Interviewer: What surface of the target does the binder cover?

Designer: This nanobody lies along a helix of a DUF7508 domain-containing protein from Actinomycetota, reaching a neighbouring loop, a strand and another helix. The surface mixes charged and aromatic side chains. All structures and binding effects here are computed; none is measured.

Interviewer: The target sequence is: MGIRLDKPWERLDSDSVSSLQAQLGVYQVADGDGNVLSVGYAGARHPFGIRSALEHEIRLHGKKATLFRYEFTSNYRSRWDELLMLHLHDHGQLPDHQRDEEGRVGRLSPN

The starting nanobody is: QVQLVESGGGLVQPGGSLRLSCAASGSTVEDAFHGWYRQAPGKQRELVAHISLLGILDYADSVKGRFTISRDNAKNTVYLQMNSLKPEDTAVYYCNEDRLIEGGSLYSPFYVESSWGQGTQVTVSS

Predicted complex (target, then binder):
């Protein structure tokens, strides 16, 4: 079992996004009740790292995208897969728009 | 299909000003990231100015305080106002648009589809 992203939630708005360092990593976005809407990453091809991703998440989820938390890491792909596997374990399914990843994430399990 | 057409380049004296325009078609400038890049002969293309989806502005250190990027949503156009021009600003200037793509395993919240204009020449000389 991997390590969950258990940091306190931060409020997702343009002020908080503009204050972030433009670095690579992983993140979660949630609604105001803490229900996770996305588990994502920002890789080397993202122009401003996690900042750019969070702007996209706000556009994708609109008013629902209320909370976020993140982790800077150069190992973003492995960490993203770990967070997806933990989410699938904890909730029985991935966030709605990410359900296509369930087959791939299941194949990454030690089996 | 997205097309970007730059205009407004030209020859200008040191200390002069130019305003570059990037007219977009096939996309909505409000819904994408935009950047102005420049490339001088023999050099790599470099970021000059960038405007995010939320309007967050970033500038290369060499142009801060002199250049301003903006969007006009009604005209579907991105601008670069260039003031206090220097010979070192001589380059071909390119407009870039990065659009976010949604989808399965090819989809990352950050994955982008990029479009580039053909460029406009800016020459600063006596």
């Amino acid at each position: 079992m991997g390590i969950r992203l258990d940091k306190p939630w931060e409020r997702l708005d343009s002020d908080s996004v503009s204050s972030l360092q433009a670095q690579l990593g992983v993140y979660q976005v949630a609604d105001g009740d803490g229900n996770v809407l996305s588990v994502g990453y920002a890789g080397a091809r993202h122009p401003f790292g996690i900042r750019s991703a969070l702007e996209h998440e706000i556009r994708l989820h609109g008013k629902k995208a209320t909370l976020f938390r993140y982790e800077f890491t150069s190992n973003y792909r492995s960490r993203w897969d770990e967070l997806l596997m933990l989410h699938l374990h904890d909730h029985g399914q991935l966030p709605d728009h990410q359900r296509d990843e369930e087959g791939r994430v299941g194949r990454l399990s030690p089996n | 299909q997205v097309q970007l057409v730059e205009s407004g380049g030209g020859l200008v004296q040191p200390g002069g000003s130019l305003r570059l325009s990037c007219a977009a078609s096939g996309s909505t400038v409000e819904d994408a990231f935009h950047g102005w890049y420049r490339q001088a002969p023999g050099k790599q293309r470099e970021l000059v100015a960038h405007i995010s989806l939320l309007g967050i502005l970033d500038y290369a250190d060499s142009v801060k305080g002199r250049f301003t990027i903006s969007r006009d949503n009604a005209k579907n156009t991105v601008y670069l106002q260039m003031n206090s021009l220097k010979p070192e600003d001589t380059a071909v200037y390119y407009c870039n648009e990065d659009r976010l793509i949604e989808g399965g395993s090819l989809y990352s919240p950050f994955y982008v589809e990029s479009s580039w204009g053909q460029g406009t020449q800016v020459t600063v000389s006596s």

Numbering runs sequentially along each chain, without an antibody scheme. What does L54→Q in the binder's CDR2 do?

Designer: It is expected to hurt badly. The leucine rests against target S14 and E55, and its backbone hydrogen-bonds to E55. Glutamine yields no reliable placement of the binder, perhaps because this spot needs a compact, nonpolar side chain.

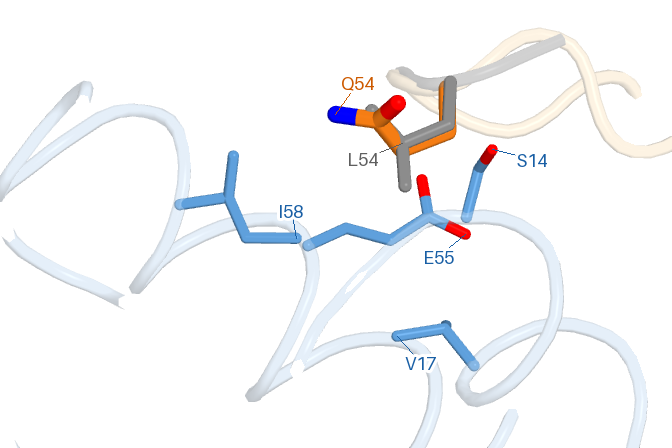
L54→Q near target S14, V17, E55 and I58, with the old side chain gray, the new one orange and target residues blue. Here and below, any dashes link polar atoms that lie close in one sampled model; a bond that most other predictions lack is treated as absent in the text.

Interviewer: How about I56→D + L100→H + G104→N?

Designer: This candidate scores far below the starting design, with its position uncertain. I56 in CDR2 covers target V17 and S18, while in CDR3, L100 meets target H56 and G104 has no lasting contact. Making those hydrophobic residues polar may be costly, but the effects cannot be separated.

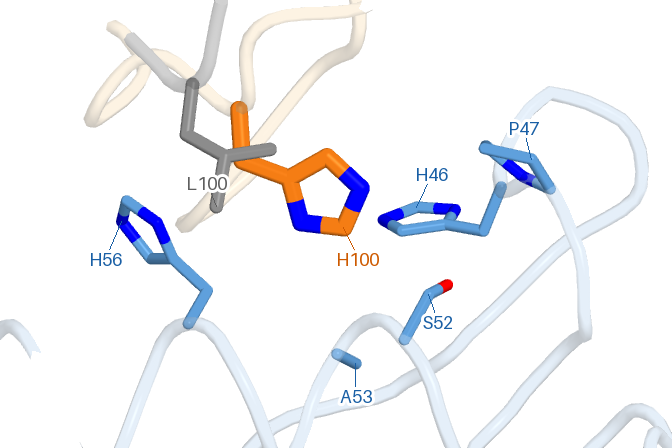
L100→H beside target H46, P47, S52, A53 and H56.

Interviewer: And E102→S in CDR3?

Designer: The predicted effect is neutral, so the starting design remains the working design. Glutamate leans on target L60, whereas serine only grazes target H56. The L60 contact apparently contributes little here.

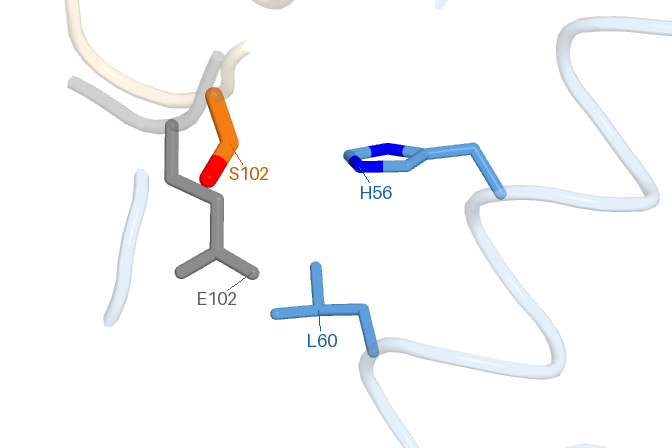
E102→S with target H56 and L60.

Interviewer: What about L54→N + Y107→H?

Designer: The pair is predicted to weaken binding severely, and no dependable complex emerges. Y107 in CDR3 only brushes target L60 and H97. Suspicion falls more on binder position 54, where a polar amide again replaces leucine.

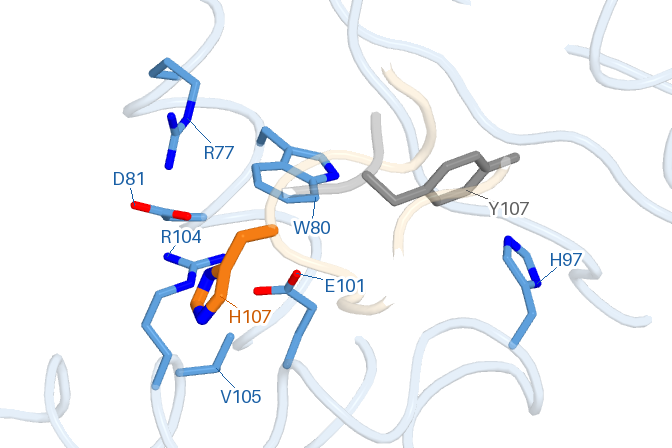
Y107→H near target W80, H97 and E101.

Interviewer: Suppose CDR3 takes S105→K + Y107→D.

Designer: That scores below the working design. S105 has just a glancing contact with target E101, and Y107 is similarly peripheral. Lysine might in principle pair with that glutamate, but the binder's placement is too uncertain to tell, and the old contacts don't explain the decline.

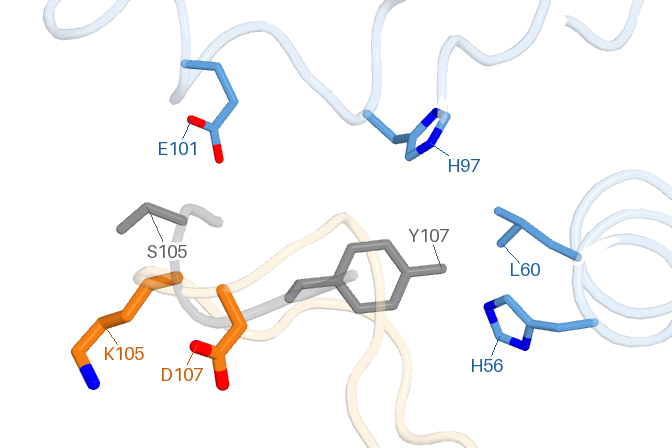
S105→K + Y107→D with target H56, L60, H97 and E101.

Interviewer: And D98→Y + S105→Y + Y107→D, all in CDR3?

Designer: These are expected to help, and become the working design. D98 hardly reaches target P47; tyrosine lies against it and hydrogen-bonds to target S52. Y105 skims target E101 and R104, D107 skims target Y41 and W80, and binder V112 gains contact with target H46. An aromatic ring on proline is a plausible benefit, though no substitution is isolated.

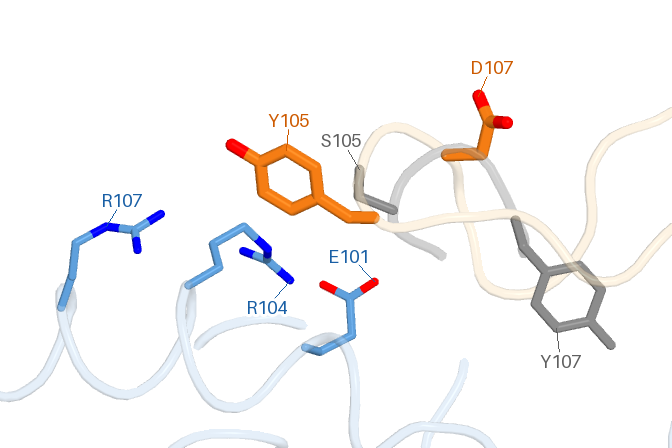
S105→Y + Y107→D near target E101, R104 and R107.

Interviewer: From there, what does Y98→N + E102→P do?

Designer: The predicted effect is negative. Asparagine keeps only a faint touch on target P47 and drops the hydrogen bond to target S52, while proline leaves target L60. Despite some new contacts elsewhere, binder L100 loses its backbone bond to target H56. Both the missing ring and a stiffer loop could contribute.

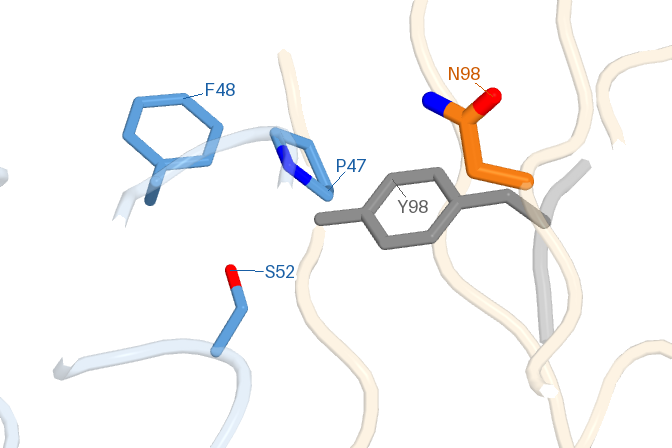
Y98→N with target P47, F48 and S52.

Interviewer: What happens with H50→F + G104→N?

Designer: It scores far below the working design, without a trustworthy binding arrangement. H50 in CDR2 sits against target F48. Phenylalanine might seem a natural partner, but it is larger and lacks histidine's polar nitrogens. Alternatively, CDR3 may need the flexibility of G104, which scarcely touches target E101.

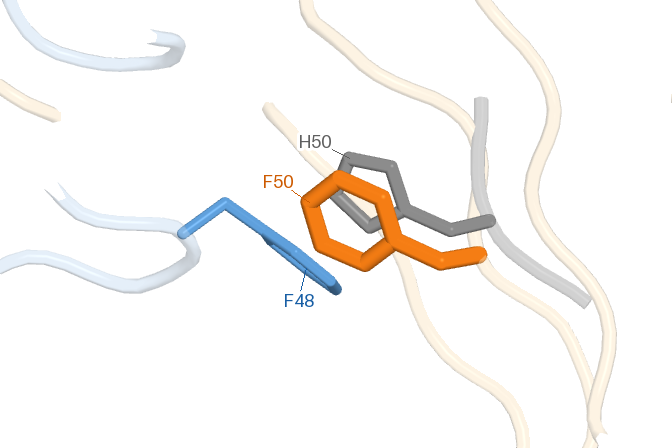
H50→F beside target F48.

Interviewer: And F33→Y + H50→Y?

Designer: A large loss of binding is predicted, and the binder has no convincing placement. F33 in CDR1 presses against target S52 and E55, and H50 against target F48. Both side chains grow, so crowding is a reasonable guess.

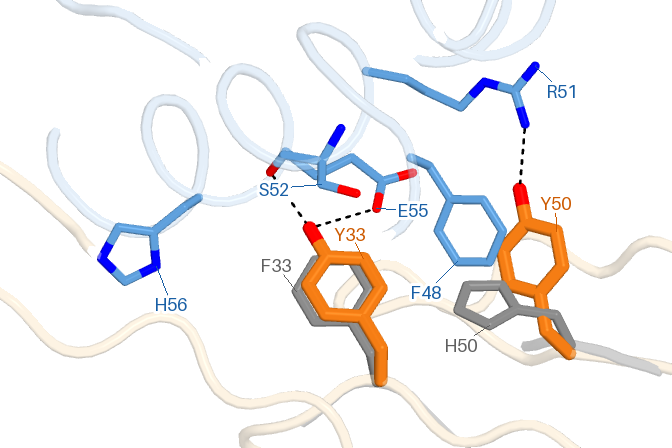
F33→Y + H50→Y with target F48, R51, S52, E55 and H56.

Interviewer: How does S52→R + L54→Y in CDR2 fare?

Designer: It is expected to hurt greatly. Binder S52 and the backbone of binder L54 both hydrogen-bond to target E55. Arginine could complement that charge, yet no reliable complex forms in the prediction. These bulkier residues may not fit around the glutamate.

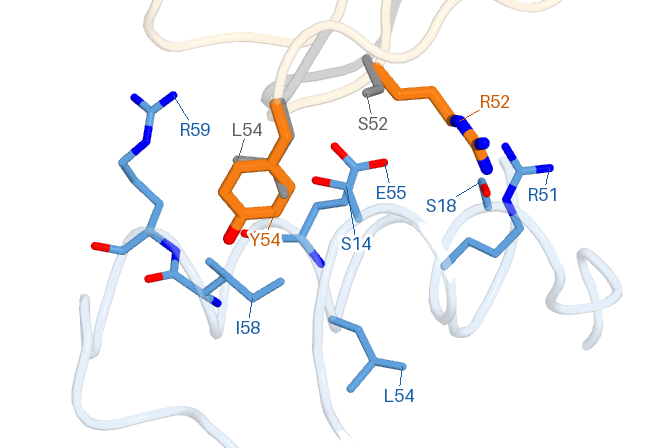
S52→R + L54→Y near target S18, R51, E55, I58 and R59.

Interviewer: What about E30→A + D31→P + D58→G?

Designer: The predicted effect is strongly negative. In CDR1, E30 grazes target R59 and D31 forms a salt bridge with it. D58 in CDR2 bridges to target R51 and touches target F48. None of the replacements holds a contact, and the binder shifts. Binder E102 picks up R59, but that apparently cannot offset losing the original charge pairs.

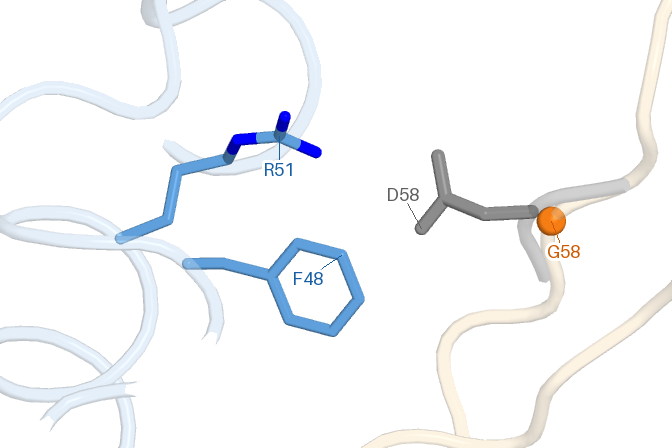
D58→G with target F48 and R51.

Interviewer: And F33→H + F110→L?

Designer: This scores above the working design and replaces it. Histidine keeps phenylalanine's contacts with target S52 and E55. In CDR3, F110 lies against target H56, E57 and L60; leucine instead meets A53 and H56, and its backbone hydrogen-bonds to target H46. A smaller residue may seat the loop better, although histidine could also suit its polar neighbours.

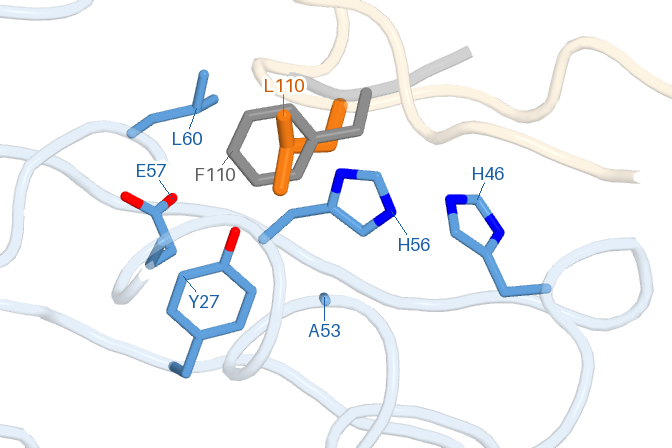
F110→L among target H46, A53, H56, E57 and L60.

Interviewer: What does D107→R do alone?

Designer: It is predicted to strengthen binding, and is carried forward. The aspartate has no persistent partner by now. Arginine reaches target H97, resting against it and hydrogen-bonding to its backbone, which suggests that length and hydrogen-bond donors matter here. Binder E102 also gains a bond to target H61, though it comes close to the like-charged target E57.

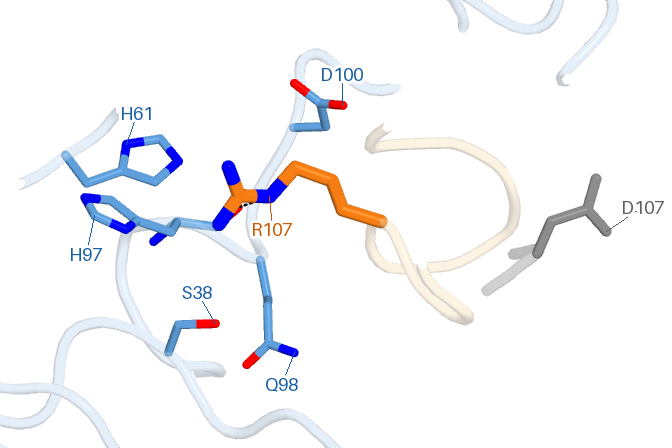
D107→R near target S38, H61, H97, Q98 and D100.

Interviewer: How about Y98→F + S108→F in CDR3?

Designer: The predicted effect is positive, so both join the working design. F98 contacts target F48 as well as P47, making the hydroxyl seem dispensable. S108 meets only target W80, whereas phenylalanine spreads across G40, Y41 and W80. Glycine's lack of a side chain probably leaves room for the ring. Binder Y105 also settles against target R99 and D100, so credit is hard to divide.

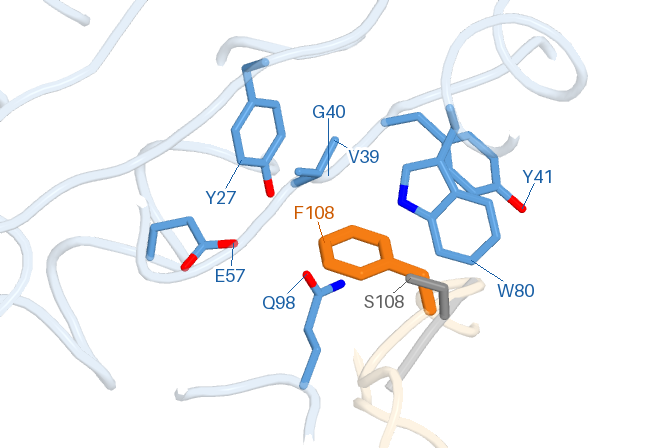
S108→F with target Y27, G40, Y41 and W80.

Interviewer: And F98→N + L106→P?

Designer: Together they are expected to hurt. Asparagine retains target P47 but loses F48. In CDR3, the L106 backbone hydrogen-bonds to target Q98; proline, which has no amide hydrogen, trades that bond for contact with target W80, L84, L94 and Q98. That added packing seems insufficient to repay the lost ring and bond.

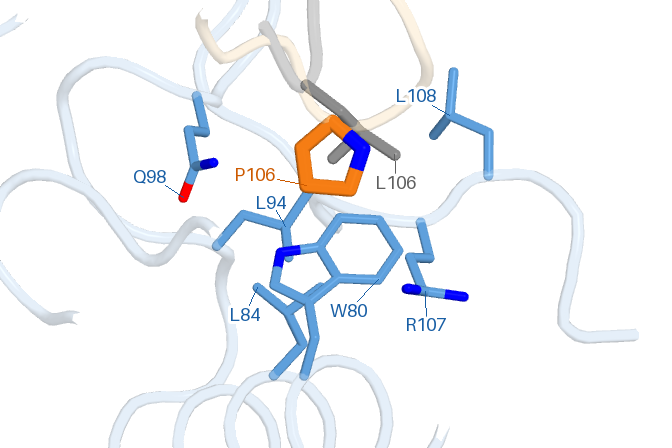
L106→P among target W80, L84, L94 and Q98.

Interviewer: What comes of S52→D + L110→P?

Designer: The candidate scores far below the working design and adopts a different pose. Binder position 52 loses its bond to target E55, which aspartate would be expected to repel. Proline gives up leucine's backbone bond to target H46 and its packing against A53 and H56, merely brushing target L94 and L108. Either change could displace the binder.

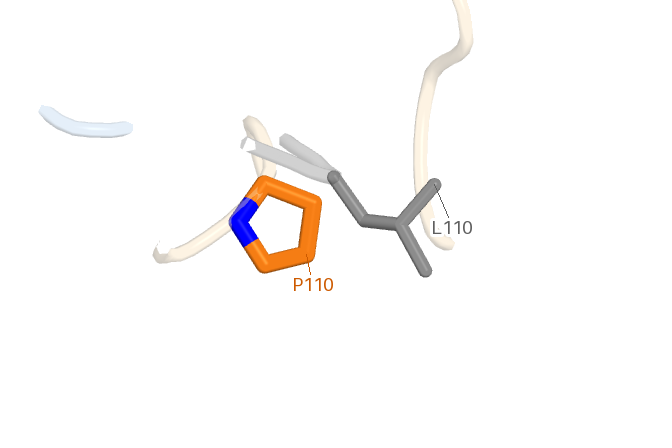
Close-up of the binder's L110→P substitution.

Interviewer: And S52→D + F108→S?

Designer: This is predicted to weaken binding sharply, leaving the placement unresolved. It again puts an acid where serine bonds to target E55, and removes the ring covering target G40, Y41 and W80. Earlier working designs tolerate serine at binder position 108, so the aspartate is the likelier main cause.

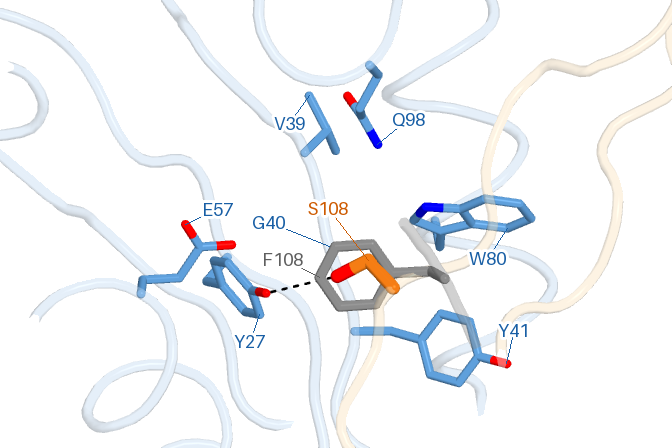
F108→S with target Y27, G40, Y41 and W80.

Interviewer: Which design comes out best overall?

Designer: The one carrying F33→H + D98→F + S105→Y + Y107→R + S108→F + F110→L. It scores far above the start, with a confidently predicted interface. Its sequence is: QVQLVESGGGLVQPGGSLRLSCAASGSTVEDAHHGWYRQAPGKQRELVAHISLLGILDYADSVKGRFTISRDNAKNTVYLQMNSLKPEDTAVYYCNEFRLIEGGYLRFPLYVESSWGQGTQVTVSS

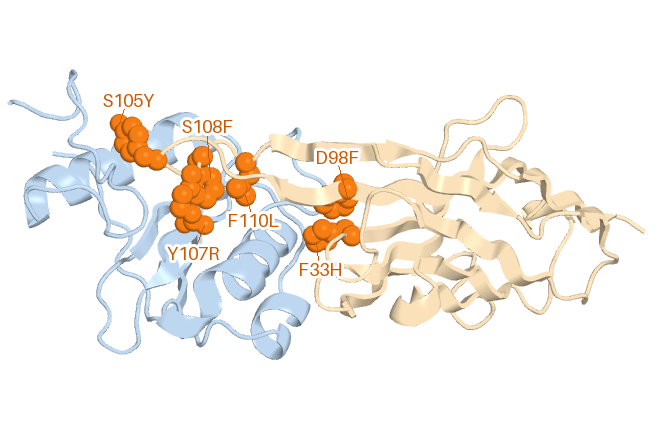
The whole final complex, with the target pale blue, the binder pale orange and side chains that differ from the start as orange spheres.

Interviewer: So what does this target want from a binder?

Designer: The predictions favor keeping the original grip on the central helix. That means binder D31 and D58 pairing with target R59 and R51, a small neutral hydrogen-bonding S52 facing target E55, and hydrophobic L53, L54, I56 and L100 around them. Histidines suit binder positions 33 and 50, against target S52 and F48 respectively.

In CDR3, they favor aromatic rings at 98, over target P47 and F48, and at 108, over target G40, Y41 and W80. Leucine fits at 110, with its backbone bonded to target H46. Arginine at 107 has the clearest individual support, and in the final model it reaches target S38, E57, H61 and H97.

They disfavor polar amides at binder position 54, arginine or aspartate at 52, larger rings at 50, stripping the acids that meet the target's arginines, and prolines where the backbone makes hydrogen bonds. Most of those warnings rest on combined substitutions, so they remain inferences.